Substitutions in a nanobody against a BrnT family toxin

The target is a BrnT family toxin from Poribacteria bacterium: MSVQWRFSWDPRKNQINIVKHHVSFSKAAKIFDGPRLEKEDTRRDYGEKRMLALGRSEGRILRVVYTRRSSSIRIISARKANTHERAEYIRRIQSF

Starting nanobody, numbered sequentially: QVQLVESGGGLVQAGGSLRLSCTASGRTLSNFIVAWFRQAPGKEREFLATVNMLTGSTYYMDSVKGRFTISRDKGKNTVYLQMDSLKPEDTAVYYCTAVDIDDDDLFYWGQGTQVTVSS

Co-folded model of the target and the binder:
């Protein structure tokens, strides 16, 4: 048997993210089905460890902010990768 | 208290057109992003399009691009969704929503207007 990640999010934050960034958290969750370029989000002291991930979802490269809990992933925000981020993903992930 | 009220829904034949309106009361939408969503029976809400009320910039999902046009009338505190070339698949309740550009806590939904497209 394989372990599958469970995803969670604040439904209000998901709706705001769709209005502002045109990306749903359900689409963002799909980046976890494939290779990701990840780093710790140190832009602020969040009181918890937050991760920044670049990954592919439905033909687009997305930037997803999340935190990991036990056996689940909580999605906090998501957007399309910008030109620099997309180039970095392709260089680091798709070149191999 | 802010209220968003959608209107203009109804029954229309396939290939036809409708214009939906979303009018806000209680607060100007001048610093808001306004979006249209729809929800067909048994399905999740689907995002369709946005307009930035401040800049006029628009965004469309591929499923409606070229058939639907979102527009604003700042003076009437109103956003429109012009829907052309309607298909039975466009049958849904259509909702407008608004979020302040600078304050995510200023976020509102309308109650929706029914659009039914018959063959």
């Amino acid at each position: 048997m394989s372990v599958q990640w469970r995803f969670s999010w604040d439904p209000r934050k998901n709706q705001i993210n769709i209005v502002k960034h045109h990306v749903s958290f359900s689409k963002a969750a799909k980046i976890f089905d494939g290779p990701r370029l990840e780093k710790e989000d140190t832009r602020r002291d969040y009181g918890e460890k937050r991760m920044l991930a670049l990954g592919r979802s439905e033909g687009r490269i997305l930037r997803v902010v999340y935190t990991r809990r036990s056996s689940s992933i909580r999605i906090i925000s998501a957007r399309k990768a910008n030109t620099h981020e997309r180039a970095e993903y392709i260089r680091r992930i798709q070149s191999f | 208290q802010v209220q968003l009220v959608e209107s203009g829904g109804g029954l229309v034949q396939a290939g036809g057109s409708l214009r939906l309106s979303c009018t806000a009361s209680g607060r100007t939408l001048s610093n808001f992003i306004v979006a249209w969503f729809r929800q067909a029976p048994g399905k999740e809400r689907e995002f369709l399009a946005t307009v930035n009320m401040l800049t006029g910039s628009t965004y469309y999902m591929d499923s409606v691009k070229g058939r639907f046009t979102i527009s604003r009338d700042k003076g009437k505190n109103t956003v429109y969704l012009q829907m052309d070339s309607l298909k039975p698949e466009d049958t849904a309740v259509y909702y407008c929503t608004a979020v302040d550009i600078d304050d995510d806590d200023l976020f509102y939904w309308g109650q929706g207007t029914q659009v039914t497209v018959s063959s």

Every structure and outcome here reflects a computer prediction of the interface rather than a laboratory measurement.

The starting nanobody was the first template. One mutant combined Gly56Tyr in CDR2 with Ile101Val and Phe107Leu in CDR3. Gly56 had no steady contact, Ile101 made a backbone hydrogen bond to the target's Lys20, and Phe107 rested on the target's Ile16. The set was expected to hurt. No reliable pose emerged, and no single substitution could be blamed.

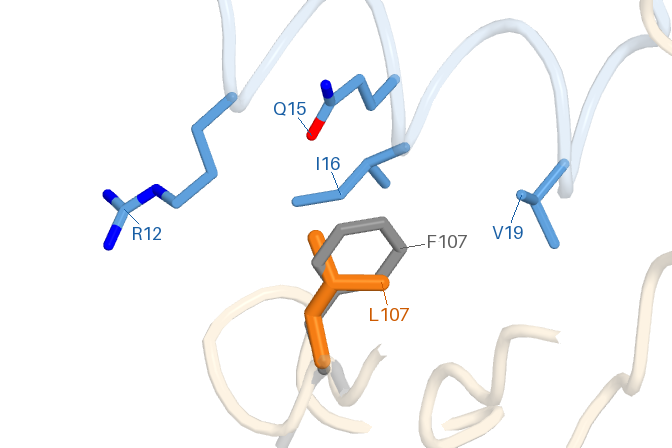
Phe107Leu overlaid on the template's pose near target Arg12, Gln15, Ile16 and Val19, with the old side chain gray, the new orange and target residues blue. In every panel, a dashed line is a polar contact in that particular model; the text goes by what most predictions agree on, which may be fewer bonds.

Asp100Trp replaced a CDR3 residue that had a backbone hydrogen bond to the toxin's Lys20. The predicted effect was negative, with no dependable placement. Swapping a small acid for a bulky ring may have disturbed the loop.

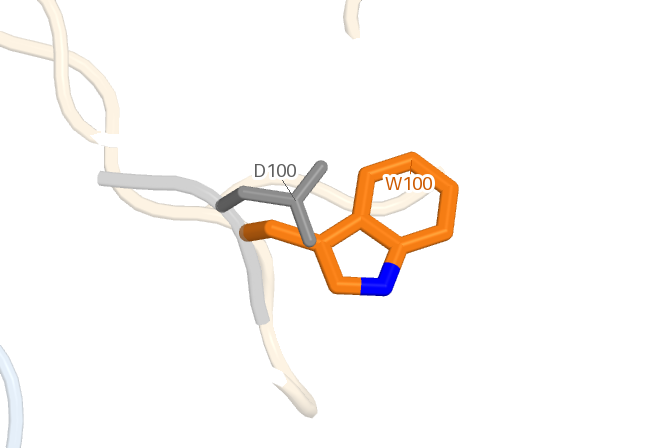
Asp100Trp, with no target residue close enough to draw.

Ile101Trp and Phe107Met again changed the partners of target Lys20 and Ile16. Together they were predicted to diminish binding sharply. The pose was uncertain, so contacts offered no explanation.

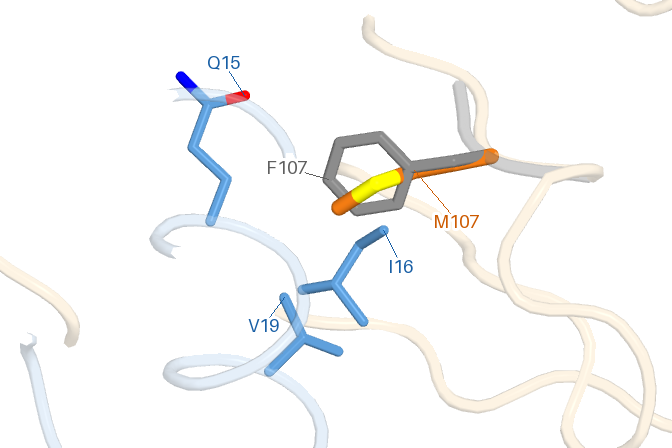
Phe107Met overlaid on the template's pose near target Gln15, Ile16 and Val19.

Val99Ile, Asp100Arg and Phe107Ser came next. Val99 had nestled against the toxin's Val19 and Lys20, while the other two contacted Lys20 and Ile16. This was a predicted loss, without a trustworthy pose. Adding positive charge to a loop facing lysine and stripping hydrophobic surface were both plausible causes.

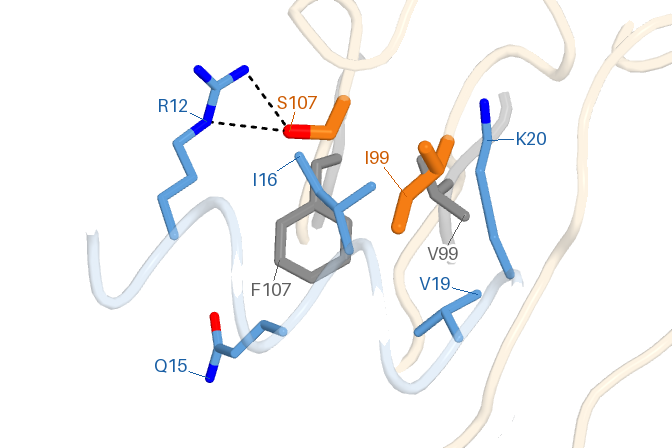
Val99Ile and Phe107Ser near target Arg12, Gln15, Ile16, Val19 and Lys20.

Another mutant joined Tyr59Thr, at a CDR2 residue lying against target His22, with Ile101Phe and Phe107Arg, at the Lys20 and Ile16 contacts. It was expected to hurt badly and could not be placed reliably. Arginine was perhaps unwelcome beside the toxin's basic Arg12 and Lys13, though it was not tested alone.

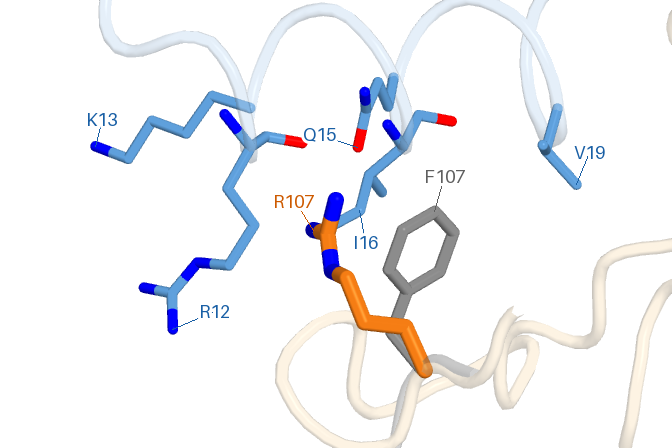
Phe107Arg overlaid on the template's pose near target Arg12, Lys13, Gln15, Ile16 and Val19.

Ala35Tyr changed a CDR1 residue touching target Val19, and Asp104Phe changed a CDR3 residue that leaned on Ile16 and Lys20 and formed a salt bridge with the latter. The predicted loss was large. No convincing pose remained; tyrosine may have crowded Val19, and phenylalanine could not supply the charge pair.

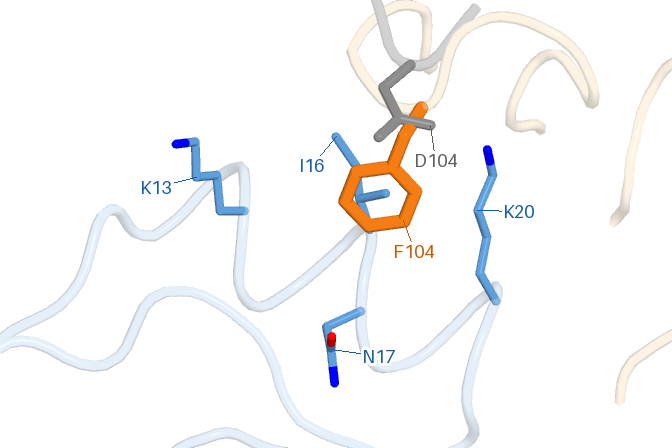
Asp104Phe overlaid on the template's pose near target Lys13, Ile16, Asn17 and Lys20.

Thr50Tyr was paired with Phe107Val. Thr50, in CDR2, only grazed the toxin's Val19 and His22, while Phe107 covered Ile16. The predicted effect was strongly negative, leaving the pose unresolved. Possibly position 50 lacked room for a ring.

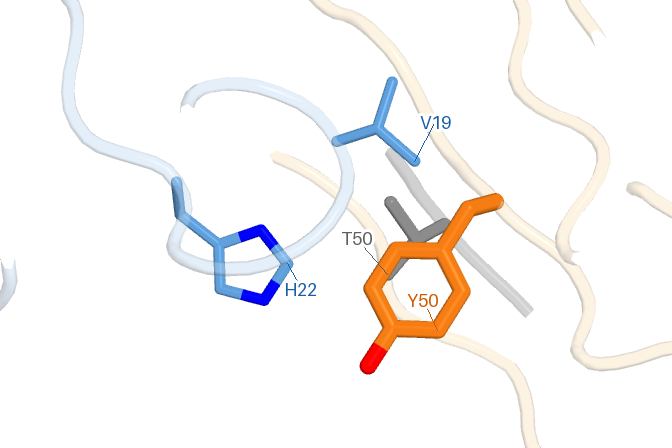
Thr50Tyr near target Val19 and His22.

Ile33Ser and Asp105Glu altered a CDR1 residue pressed against target Val19 and a CDR3 residue just brushing Arg12. The pair was predicted to boost binding and became the template. Ser33 met Val19 only lightly, Glu105 still brushed Arg12, and the nanobody's Asp104 gained a backbone hydrogen bond to Arg12. Less bulk at 33 may have let the toxin's helix settle better, but the two effects could not be separated.

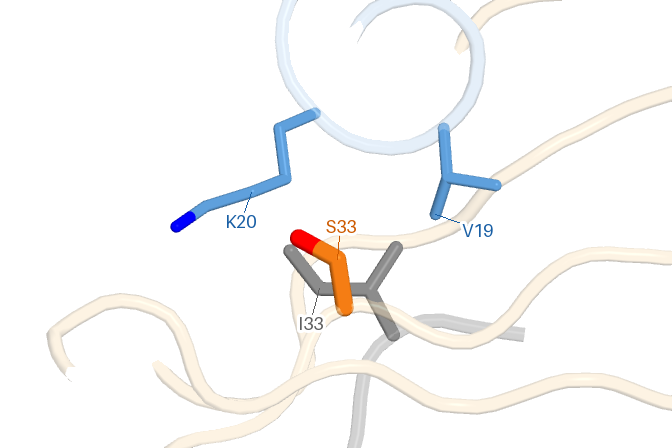
Ile33Ser near target Val19 and Lys20.

Tyr59Phe removed the hydroxyl from the ring lying on target His22. Predicted binding was essentially unchanged, and the template stayed. Phenylalanine kept the contact, suggesting the hydroxyl was dispensable.

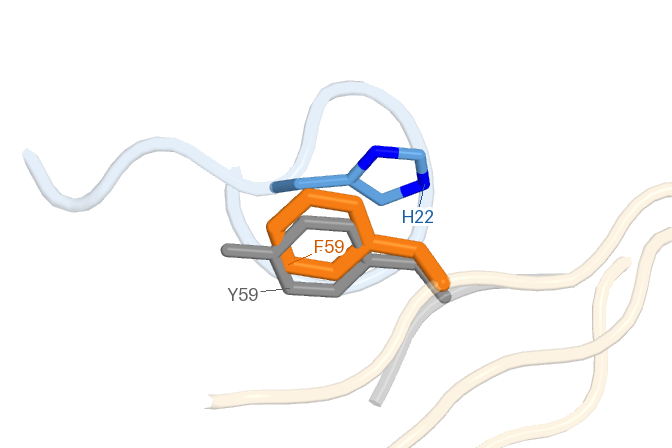
Tyr59Phe beside target His22.

Ser33Leu, Tyr59Ser and Val99Tyr were then combined. Ser33 had skimmed the toxin's Val19, Tyr59 lay on His22, and Val99 now touched Ile16, Val19 and Lys20. A steep predicted loss followed, with no credible pose. Extra bulk around Val19 and removal of the ring at His22 could each have contributed.

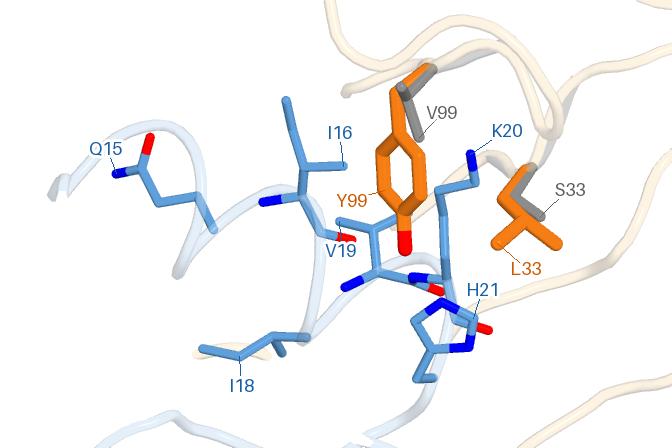
Val99Tyr and Ser33Leu overlaid on the template's pose near target Ile16, Val19, Lys20 and neighbors.

Asp104Gln replaced the residue that made a backbone hydrogen bond to target Arg12, touched Ile16 and paired with Lys20's charge. Alone, it was predicted to diminish binding greatly. The pose became unreliable. Glutamine is polar but neutral and longer, so aspartate's charge, and perhaps its compactness, appeared important.

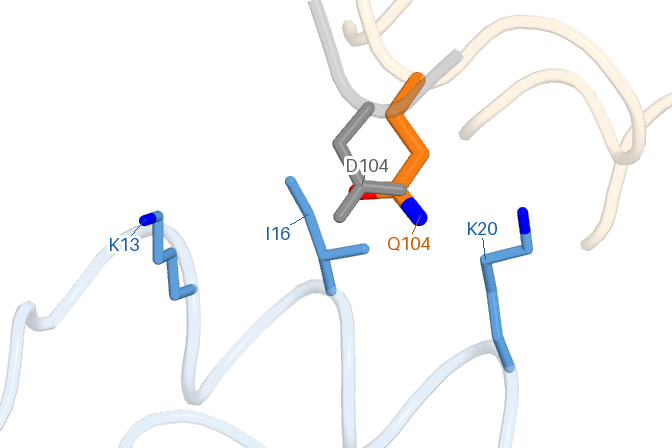
Asp104Gln near target Lys13, Ile16 and Lys20.

Ile101Val by itself trimmed a residue with a backbone hydrogen bond to the toxin's Lys20. The predicted effect was neutral, so the template was retained. Valine kept the bond, presumably because this similar side chain preserved the main chain's position.

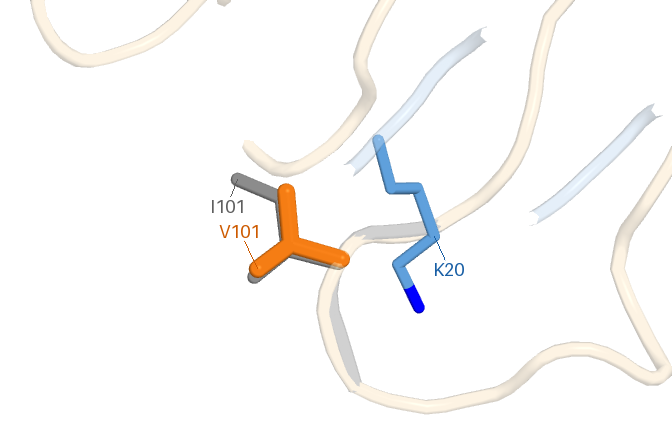
Ile101Val beside target Lys20.

Thr97Ala, Leu106Asn and Phe107Ile all fell in CDR3. Thr97 had grazed target Val19, Leu106 had no steady partner, and Phe107 now spanned Arg12, Gln15 and Ile16. The trio was expected to help and became the new template. Ala97 made no lasting contact, Asn106 brushed Ile16, and Ile107 sat on Gln15 and Ile16. The nanobody's Asp103 gained a backbone hydrogen bond to Lys20 as Asp100 lost its own, and Glu105 formed a salt bridge with Lys13, while Asp104 released Arg12 and Ile16. The loop seemed to have resettled, better matching its acids to the basic helix, though no one substitution could take the credit.

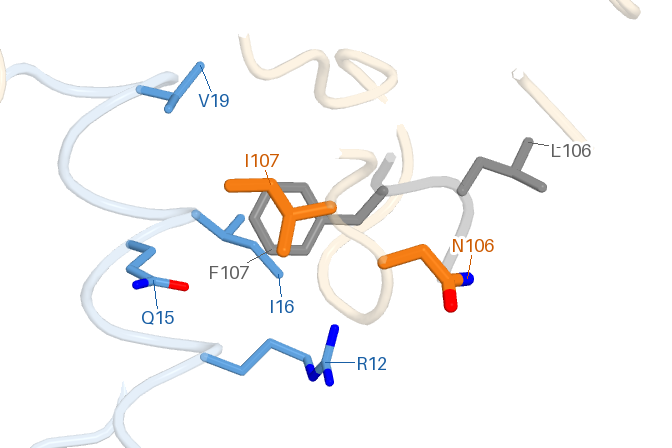
Phe107Ile and Leu106Asn near target Arg12, Gln15, Ile16 and Val19.

Thr50Ala changed a residue that by now hydrogen-bonded to the backbone of target Val19 and rested against His22. The result was a predicted gain, and it was carried forward. Ala50 touched both only faintly, but the nanobody's Ser33 now lay against Val19 and hydrogen-bonded to its backbone. Shrinking position 50 probably let serine take over that role.

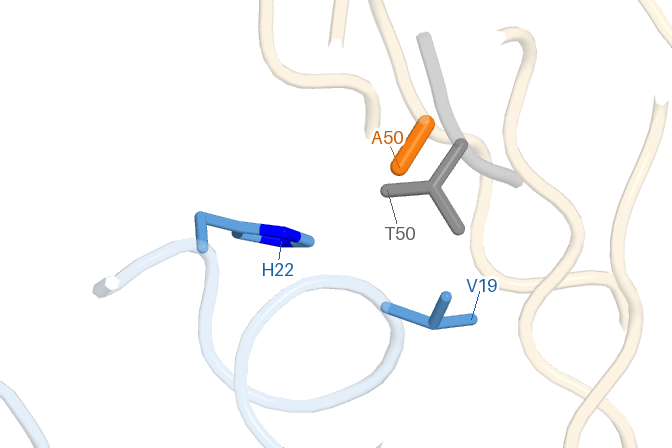
Thr50Ala near target Val19 and His22.

Ser33Trp, Ala35Leu and Asn106Val replaced that serine, the alanine against target Val19, and an asparagine skimming Arg12 and Ile16. The mutant was expected to hurt severely. The pose shifted: Trp33 lay on Val19 and Lys20 without the hydrogen bond, Leu35 met Ile16, and Val106 had no steady contact. In the framework, Phe37 lost Ile18 and Val19, Phe47 traded Ile18 for Gln15 and Val19, and Arg45 approached the toxin's like-charged Arg12. The larger CDR1 side chains likely displaced the helix.

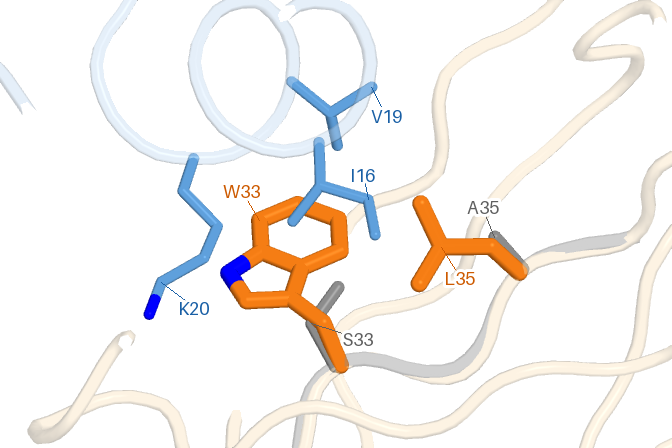
Ser33Trp and Ala35Leu near target Ile16, Val19 and Lys20, with the template overlaid on the new pose.

Ile101Asp and Asn106Gly changed a backbone partner of the toxin's Lys20 and the light contact with Arg12 and Ile16. The predicted effect was heavily negative, and no firm pose was found. Another acid and a flexible glycine might have unsettled the loop.

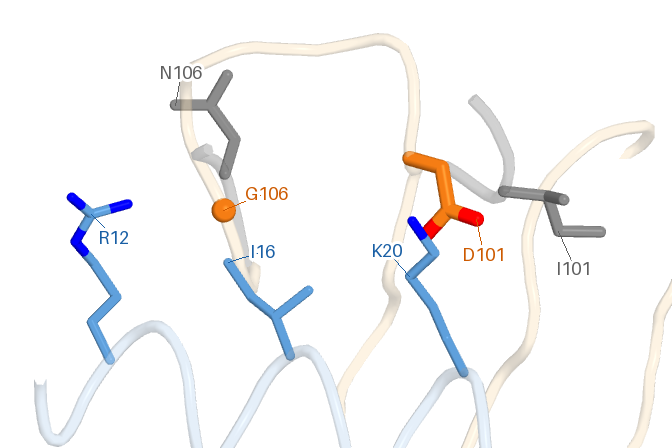
Ile101Asp and Asn106Gly overlaid on the template's pose near target Arg12, Ile16 and Lys20.

Tyr59Gly removed the side chain resting on target His22. It was predicted to diminish binding. Gly59 made a backbone hydrogen bond to His22 and the nanobody's Ala50 packed against that histidine, while Asp104 switched its salt bridge from Lys20 to Lys13. These contacts apparently did not make up for the ring.

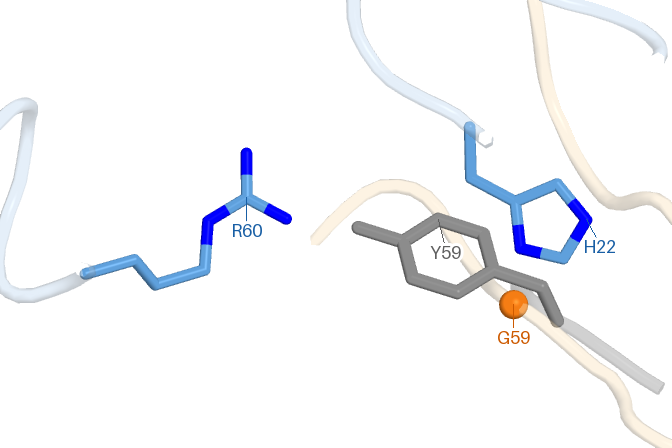
Tyr59Gly near target His22 and Arg60.

The best design overall was the Thr50Ala mutant, which also carried Ile33Ser, Thr97Ala, Asp105Glu, Leu106Asn and Phe107Ile. It represented a large predicted gain over the start, with moderate confidence in its interface.

Final nanobody: QVQLVESGGGLVQAGGSLRLSCTASGRTLSNFSVAWFRQAPGKEREFLAAVNMLTGSTYYMDSVKGRFTISRDKGKNTVYLQMDSLKPEDTAVYYCAAVDIDDDENIYWGQGTQVTVSS

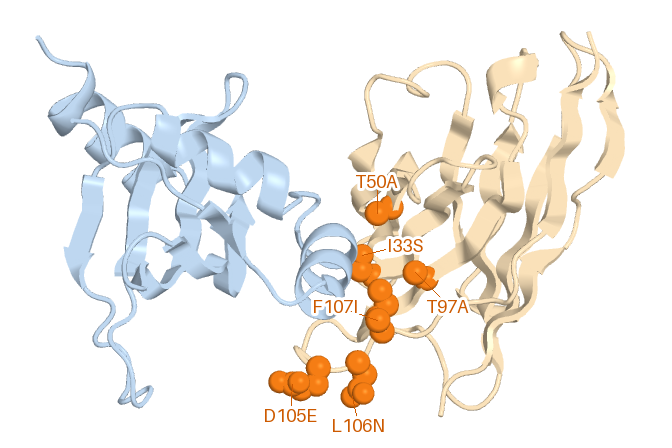
The final complex, with the target pale blue, the nanobody pale orange and side chains differing from the start as orange spheres.

The predictions favored a binder that cradled the toxin's helix from Arg12 to Lys20 and reached the loop residue His22. Around target Val19, they favored small side chains: Ser33 for the backbone hydrogen bond, with Ala35 and Ala50 nearby. Val99, Ile107 and framework Phe37, Phe47 and Trp109 together covered target Gln15, Ile16, Ile18 and Val19. His22 was best served by an aromatic ring at nanobody position 59, where tyrosine and phenylalanine fared alike.

For the toxin's basic residues, the predictions favored CDR3 acids: Asp104 paired with Lys20, and Glu105 with Arg12 and Lys13, supported by backbone hydrogen bonds from positions 101 and 103 to Lys20. Isoleucine or valine suited 101. The clearest things to avoid were glutamine in place of Asp104, tryptophan at 100 and glycine at 59. Bulk around Val19 and added arginines in CDR3 also looked unfavorable, though that evidence came only from combined substitutions.